# Changing a minibinder against a SnoaL-like protein

The target is a SnoaL-like domain-containing protein from Pseudomonadota.

Target sequence: MSWRGKSGSTNRLAQTRSDAMSQQAAVVADNSPSLDLINQINDAFNSNDVSGIMPFFTDDACFNTTRGPGVEGSTYQGKKAIAEAFQALFDSVETVRWEPTDVRIAGDKVYCEYMRKARSKDGDETEWMTIDVISFRDGLMTQKNSYTKVRNA

Starting binder: GKRISLQNGELLSVDEDDDGTRTYEFIWDVYEVEEDGSSKKLRYLSEAEVKVEVKPDDPEDFKALAKTVEIGRQRIKEYFEELLKQ

The predicted pose of the binder on its target:
Amino acid sequence: MSWRGKSGSTNRLAQTRSDAMSQQAAVVADNSPSLDLINQINDAFNSNDVSGIMPFFTDDACFNTTRGPGVEGSTYQGKKAIAEAFQALFDSVETVRWEPTDVRIAGDKVYCEYMRKARSKDGDETEWMTIDVISFRDGLMTQKNSYTKVRNA
Amino acid sequence: GKRISLQNGELLSVDEDDDGTRTYEFIWDVYEVEEDGSSKKLRYLSEAEVKVEVKPDDPEDFKALAKTVEIGRQRIKEYFEELLKQ
């Protein structure tokens, strides 16, 4: 008893026709990151574990911080520099979490709004609205450009 | 009463000298915290920086760097706490 649809069949299914379908599927899955991938990346940041975060970056990635001497803030080029920046952040707080409030995917770019919540080494909890503009290449982050609200009153 | 809290710590820069010495610069926002019963208010005062040098012969040890940065953070906090007494 073997039911093997050439239901379209196959593996058969597989033959001739599925090559075209495979190409169409590849086109549909082009270079846009999935929401699941974005959630996995967010989970990695919320673990505050640099070694869990860095596999999501390309080797040549760039991170632009929320502040610094340049028009884009400080710039960290490559995985080593980026890892040092993230480790410094995590070492500066007791905890930090980014709670997504909106995510928009536009081709290879993702616009992520967050409530950033941190507990300081002094036990104070604060929150800020932030946004990251993240560019992807081959399913990995190749640029992370961060912005935050300035609270000054 | 009022006290000091340092928030939004970041690695601002890493510069390397001709002899391989690296200077790490960390920055915080400095806030005055005022507590009154069940509420807590933060007022931005300033930013403040700590610079830490790591010699080229020193084994890379980010844990030791983090301890030195924390000492600097505490000194910033003490400085601003003294200002609050005015």

All structures and binding effects here are computed predictions, not laboratory measurements.

## 1. Q7L/W28T

On the binder's first strand, Q7 hydrogen-bonded to target T126 and packed against T126 and W128; on its third, W28 only grazed target R67 and S92. The pair was predicted to boost binding greatly and became the running best. L7 rested against target A118, S120 and T126, while T28 merely brushed R67. New nonpolar packing or the loss of bulk could have helped, but this step could not separate them.

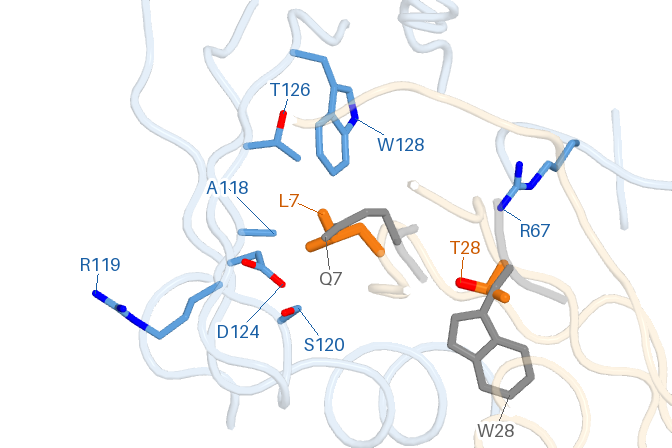
Q7L/W28T near target R67, A118, S120 and T126, with old side chains gray, new ones orange and target residues blue. These views use one predicted model apiece and draw its polar contacts as dashes; the text counts only contacts that most of the models share.

## 2. S5L/Y31E

Binder S5, on the first strand, hydrogen-bonded to target S120 and D124; Y31, on the third, lightly touched target R151. These changes were predicted to diminish binding sharply and were dropped. No reliable pose emerged. Leucine cannot make serine's side-chain hydrogen bonds, though Y31E may also have contributed.

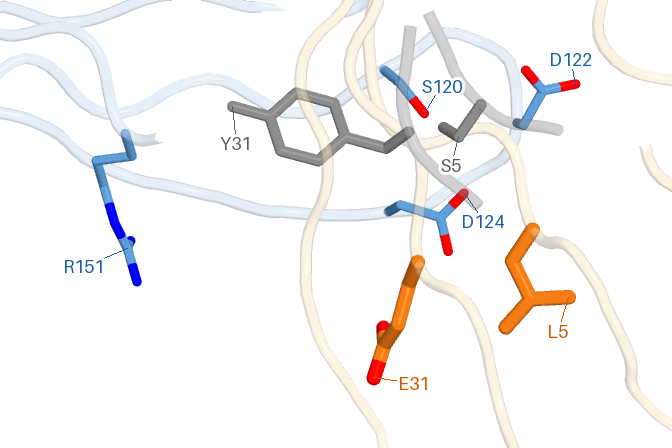
S5L/Y31E overlaid on the earlier pose, near target S120, D124 and R151.

## 3. F26T

F26, on the binder's third strand, lay against target S92. Threonine was predicted to diminish binding greatly and was not kept. T26 made no lasting contact, and binder L11 lost its packing against target A88, suggesting that the ring had supported neighboring contacts too.

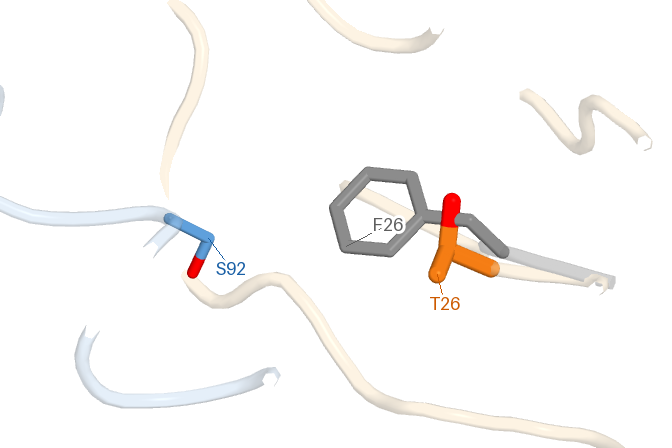
F26T beside target S92.

## 4. S5K/E10A

Alongside S5's hydrogen bonds, the binder's second strand offered E10, which bonded to target T66 and paired with R67. A steep drop in binding was predicted, so the running best stood. The variant could not be placed confidently. Losing E10's charge or crowding the serine site were both plausible causes.

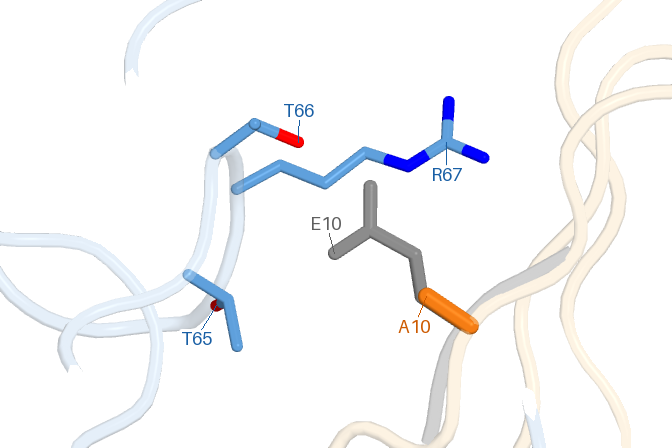
E10A overlaid on the earlier pose, near target T65, T66 and R67.

## 5. D29E/E47D

Binder D29 and E47, on the third and fourth strands, both formed salt bridges with target R67. The swap was predicted to diminish binding severely and was discarded. Its pose was uncertain. Charge was conserved, so the reach of one or both acids probably mattered.

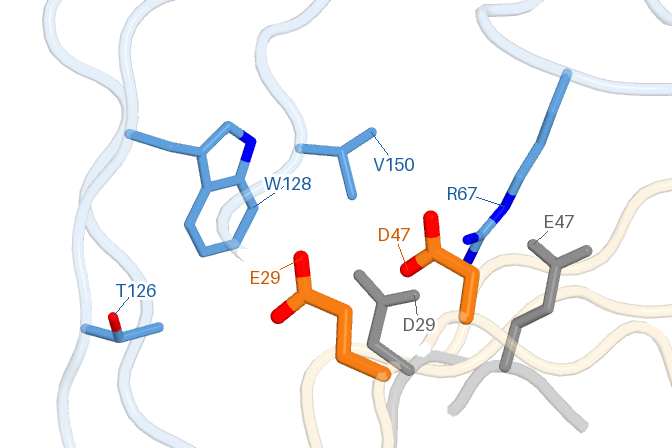
D29E/E47D overlaid on the earlier pose, near target R67 and W128.

## 6. L7Q

Binder L7 packed against target A118, S120 and T126. Restoring glutamine was predicted to boost binding, giving a new running best. Q7 regained its hydrogen bond to T126, whose hydroxyl likely suited a polar partner, and binder L6 gained a backbone bond to target D122. Only W28T now differed from the start, so it accounted for the gain in step 1.

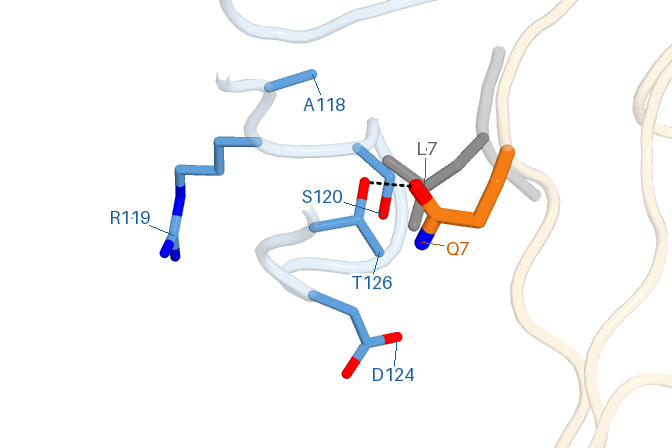
L7Q near target A118, S120 and T126.

## 7. F62P/T68I

In the binder's helix, F62 covered target A83, E84 and Q87, while T68 had no stable target contact. The pair was predicted to diminish binding and was set aside. Neither new residue held a contact. Proline removed the ring and might have strained the helix, although T68I's share was unknown.

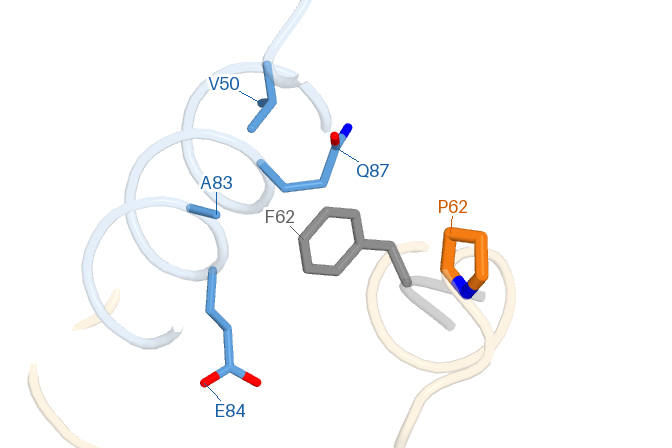
F62P near target A83, E84 and Q87.

## 8. T28W/S46G

Binder T28 just reached target R67, and S46, on the fourth strand, had no persistent target contact. Together these changes were predicted to diminish binding substantially, and neither was kept. W28 still only grazed R67 and G46 stayed clear, but binder E10 and K40 lost their links to target T66 and D124. Tryptophan may have shifted the binder's fit, consistent with the earlier steps; glycine could also have loosened the sheet.

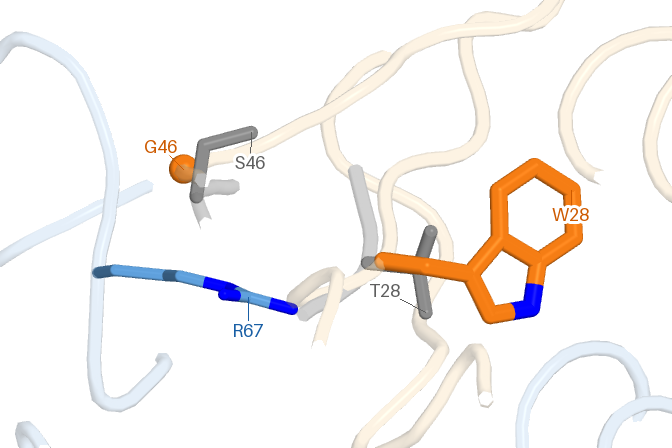
T28W/S46G near target R67.

## 9. R3K/S5D

From the binder's first strand, R3 formed a salt bridge with target D124, and S5 hydrogen-bonded to the same residue. The changes were predicted to diminish binding heavily, leaving the running best intact. No dependable pose was found. Aspartate might have repelled D124, or lysine might have matched it less well than arginine.

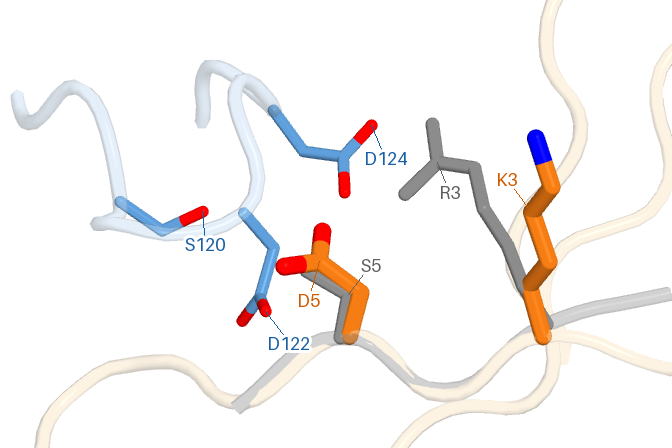
R3K/S5D overlaid on the earlier pose, near target D122 and D124.

## 10. Y24K

Y24, on the binder's third strand, made only glancing contact with target E84. Lysine was predicted to diminish binding greatly and was rejected. K24 did form a salt bridge with E84, so the contacts did not explain the loss. The ring may have supported the binder's own fold.

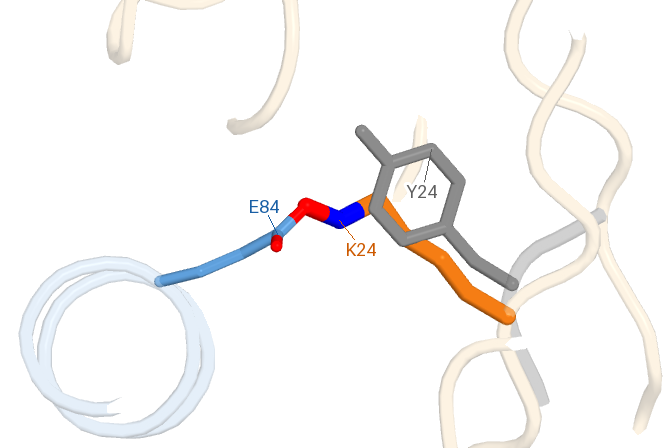
Y24K beside target E84.

## 11. L65Y/V69A

In the binder's helix, L65 packed against target E84, Q87 and A88, and V69 against A88, D91 and S92. A large loss of binding was predicted, and the pair was dropped. The pose became unreliable. Tyrosine may have crowded the target helix, or alanine left a gap.

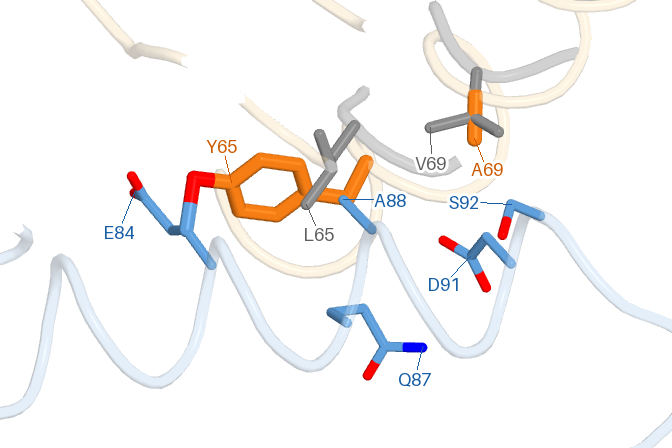
L65Y/V69A near target E84, Q87, A88, D91 and S92.

## 12. R3G

Binder R3 paired with target D124. Glycine was predicted to diminish binding strongly and was not adopted. G3 held no target contact, and binder F62 lost its packing against target E84. The missing salt bridge was a likely cause, perhaps compounded by a more flexible strand.

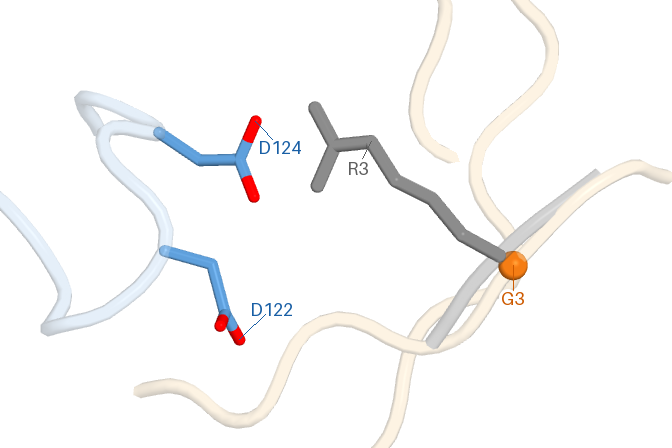
R3G near target D122 and D124.

## 13. S39P

S39, on the binder's fourth strand, had no regular contact with the target. Proline was predicted to leave binding essentially unchanged, and the running best kept serine. P39 also stayed clear, which probably explained the tolerance.

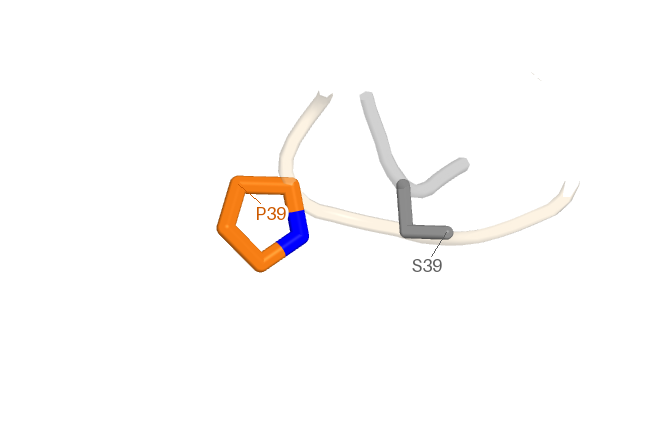
S39P, with no target residue close enough to draw.

## 14. S5Y/K40P

Binder S5 hydrogen-bonded to target D124, while K40, on the fourth strand, formed a salt bridge with it. This combination was predicted to diminish binding drastically and was discarded. It yielded no trustworthy pose. Tyrosine's bulk, the lost charge or proline's backbone constraint could each have been responsible.

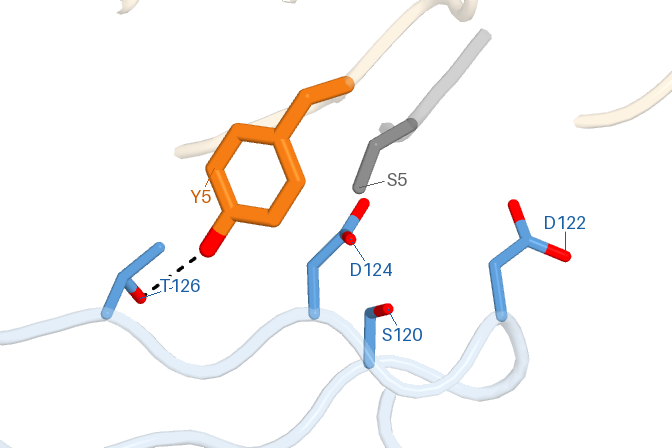
S5Y overlaid-free in close-up, near target S120, D122, D124 and T126.

## 15. L11V/Y44E

On the binder's second strand, L11 bonded to target Y76 through its backbone and nestled among Y76, E84, A85 and A88. Y44, on the fourth, lay against target N152. The pair was predicted to diminish binding greatly and went no further. Placement was uncertain; valine may have been too short, or the tyrosine ring may have been missed.

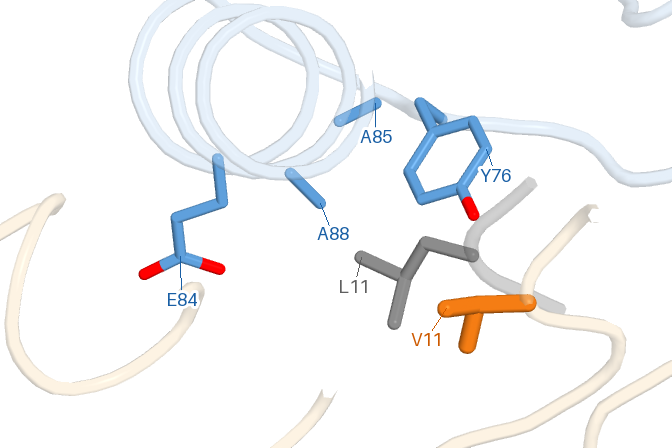
L11V near target Y76, E84, A85 and A88.

## 16. F62L

The ring of binder F62 spanned target A83, E84 and Q87. Leucine was predicted to diminish binding, so phenylalanine stayed. L62 kept E84 and Q87 but lost A83, suggesting that a broad side chain covered this surface better.

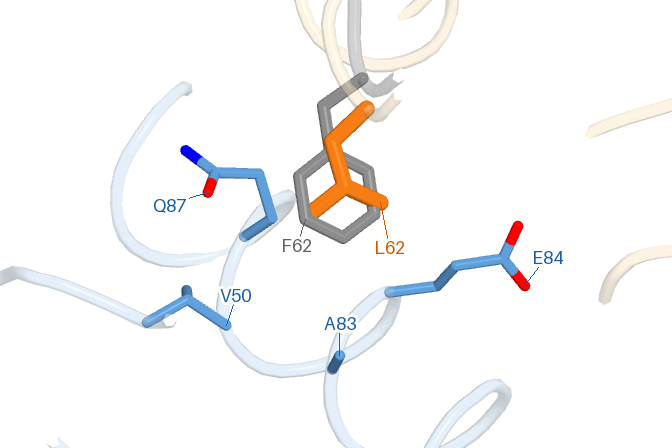
F62L near target A83, E84 and Q87.

## 17. L11I

Binder L11 filled the space among target Y76, E84, A85 and A88. Its isomer was predicted to diminish binding sharply and was not retained. I11 kept the backbone bond but packed only against A88, and binder L12 lost its backbone bond to target Y76. Branching near the backbone, shared with valine, probably fitted poorly here.

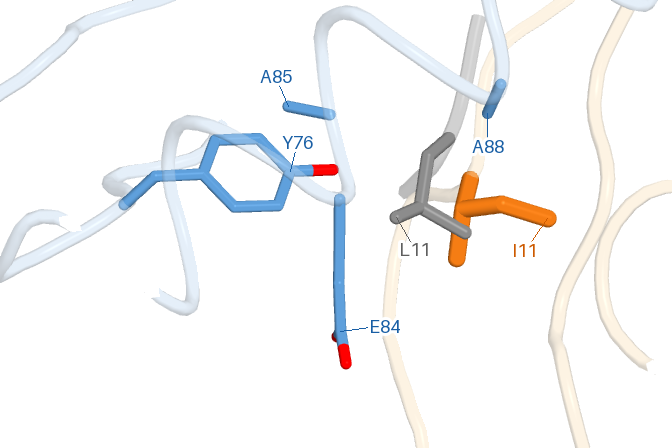
L11I near target Y76, E84, A85 and A88.

## What the target wants

The overall best design came from step 6. It differed from the start only by W28T and was predicted to bind far better, with a confidently modelled interface.

Final binder: GKRISLQNGELLSVDEDDDGTRTYEFITDVYEVEEDGSSKKLRYLSEAEVKVEVKPDDPEDFKALAKTVEIGRQRIKEYFEELLKQ

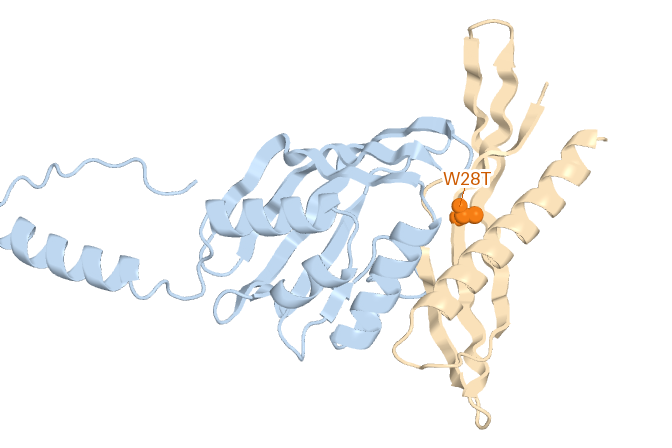
The final complex, with the target pale blue, the binder pale orange and the changed side chain as orange spheres.

The predictions favor backbone pairing of binder residues 11 and 12 with the target strand at S74 and Y76, with leucine specifically at 11. Along the target helix from A83 to S92, they favor a broad ring at binder position 62 and the nonpolar packing of L65 and V69, though those two were only changed together.

Elsewhere, they favor polar partners: binder Q7 for target T126, E10 for T66, and acidic D29 and E47 for R67. Binder R3, S5 and K40 surrounded target D124, while R73 and K77 met D122. Of these, only positions 3 and 7 were changed alone; every replacement of S5 fared badly, but always alongside another change.

Finally, the predictions favor small threonine over tryptophan at binder position 28, and keeping the rings at 24 and 26 despite their modest target contact. They argue against removing the positive charge at 3, placing acid beside target D124, or assuming that a similar side chain or a new salt bridge will be harmless.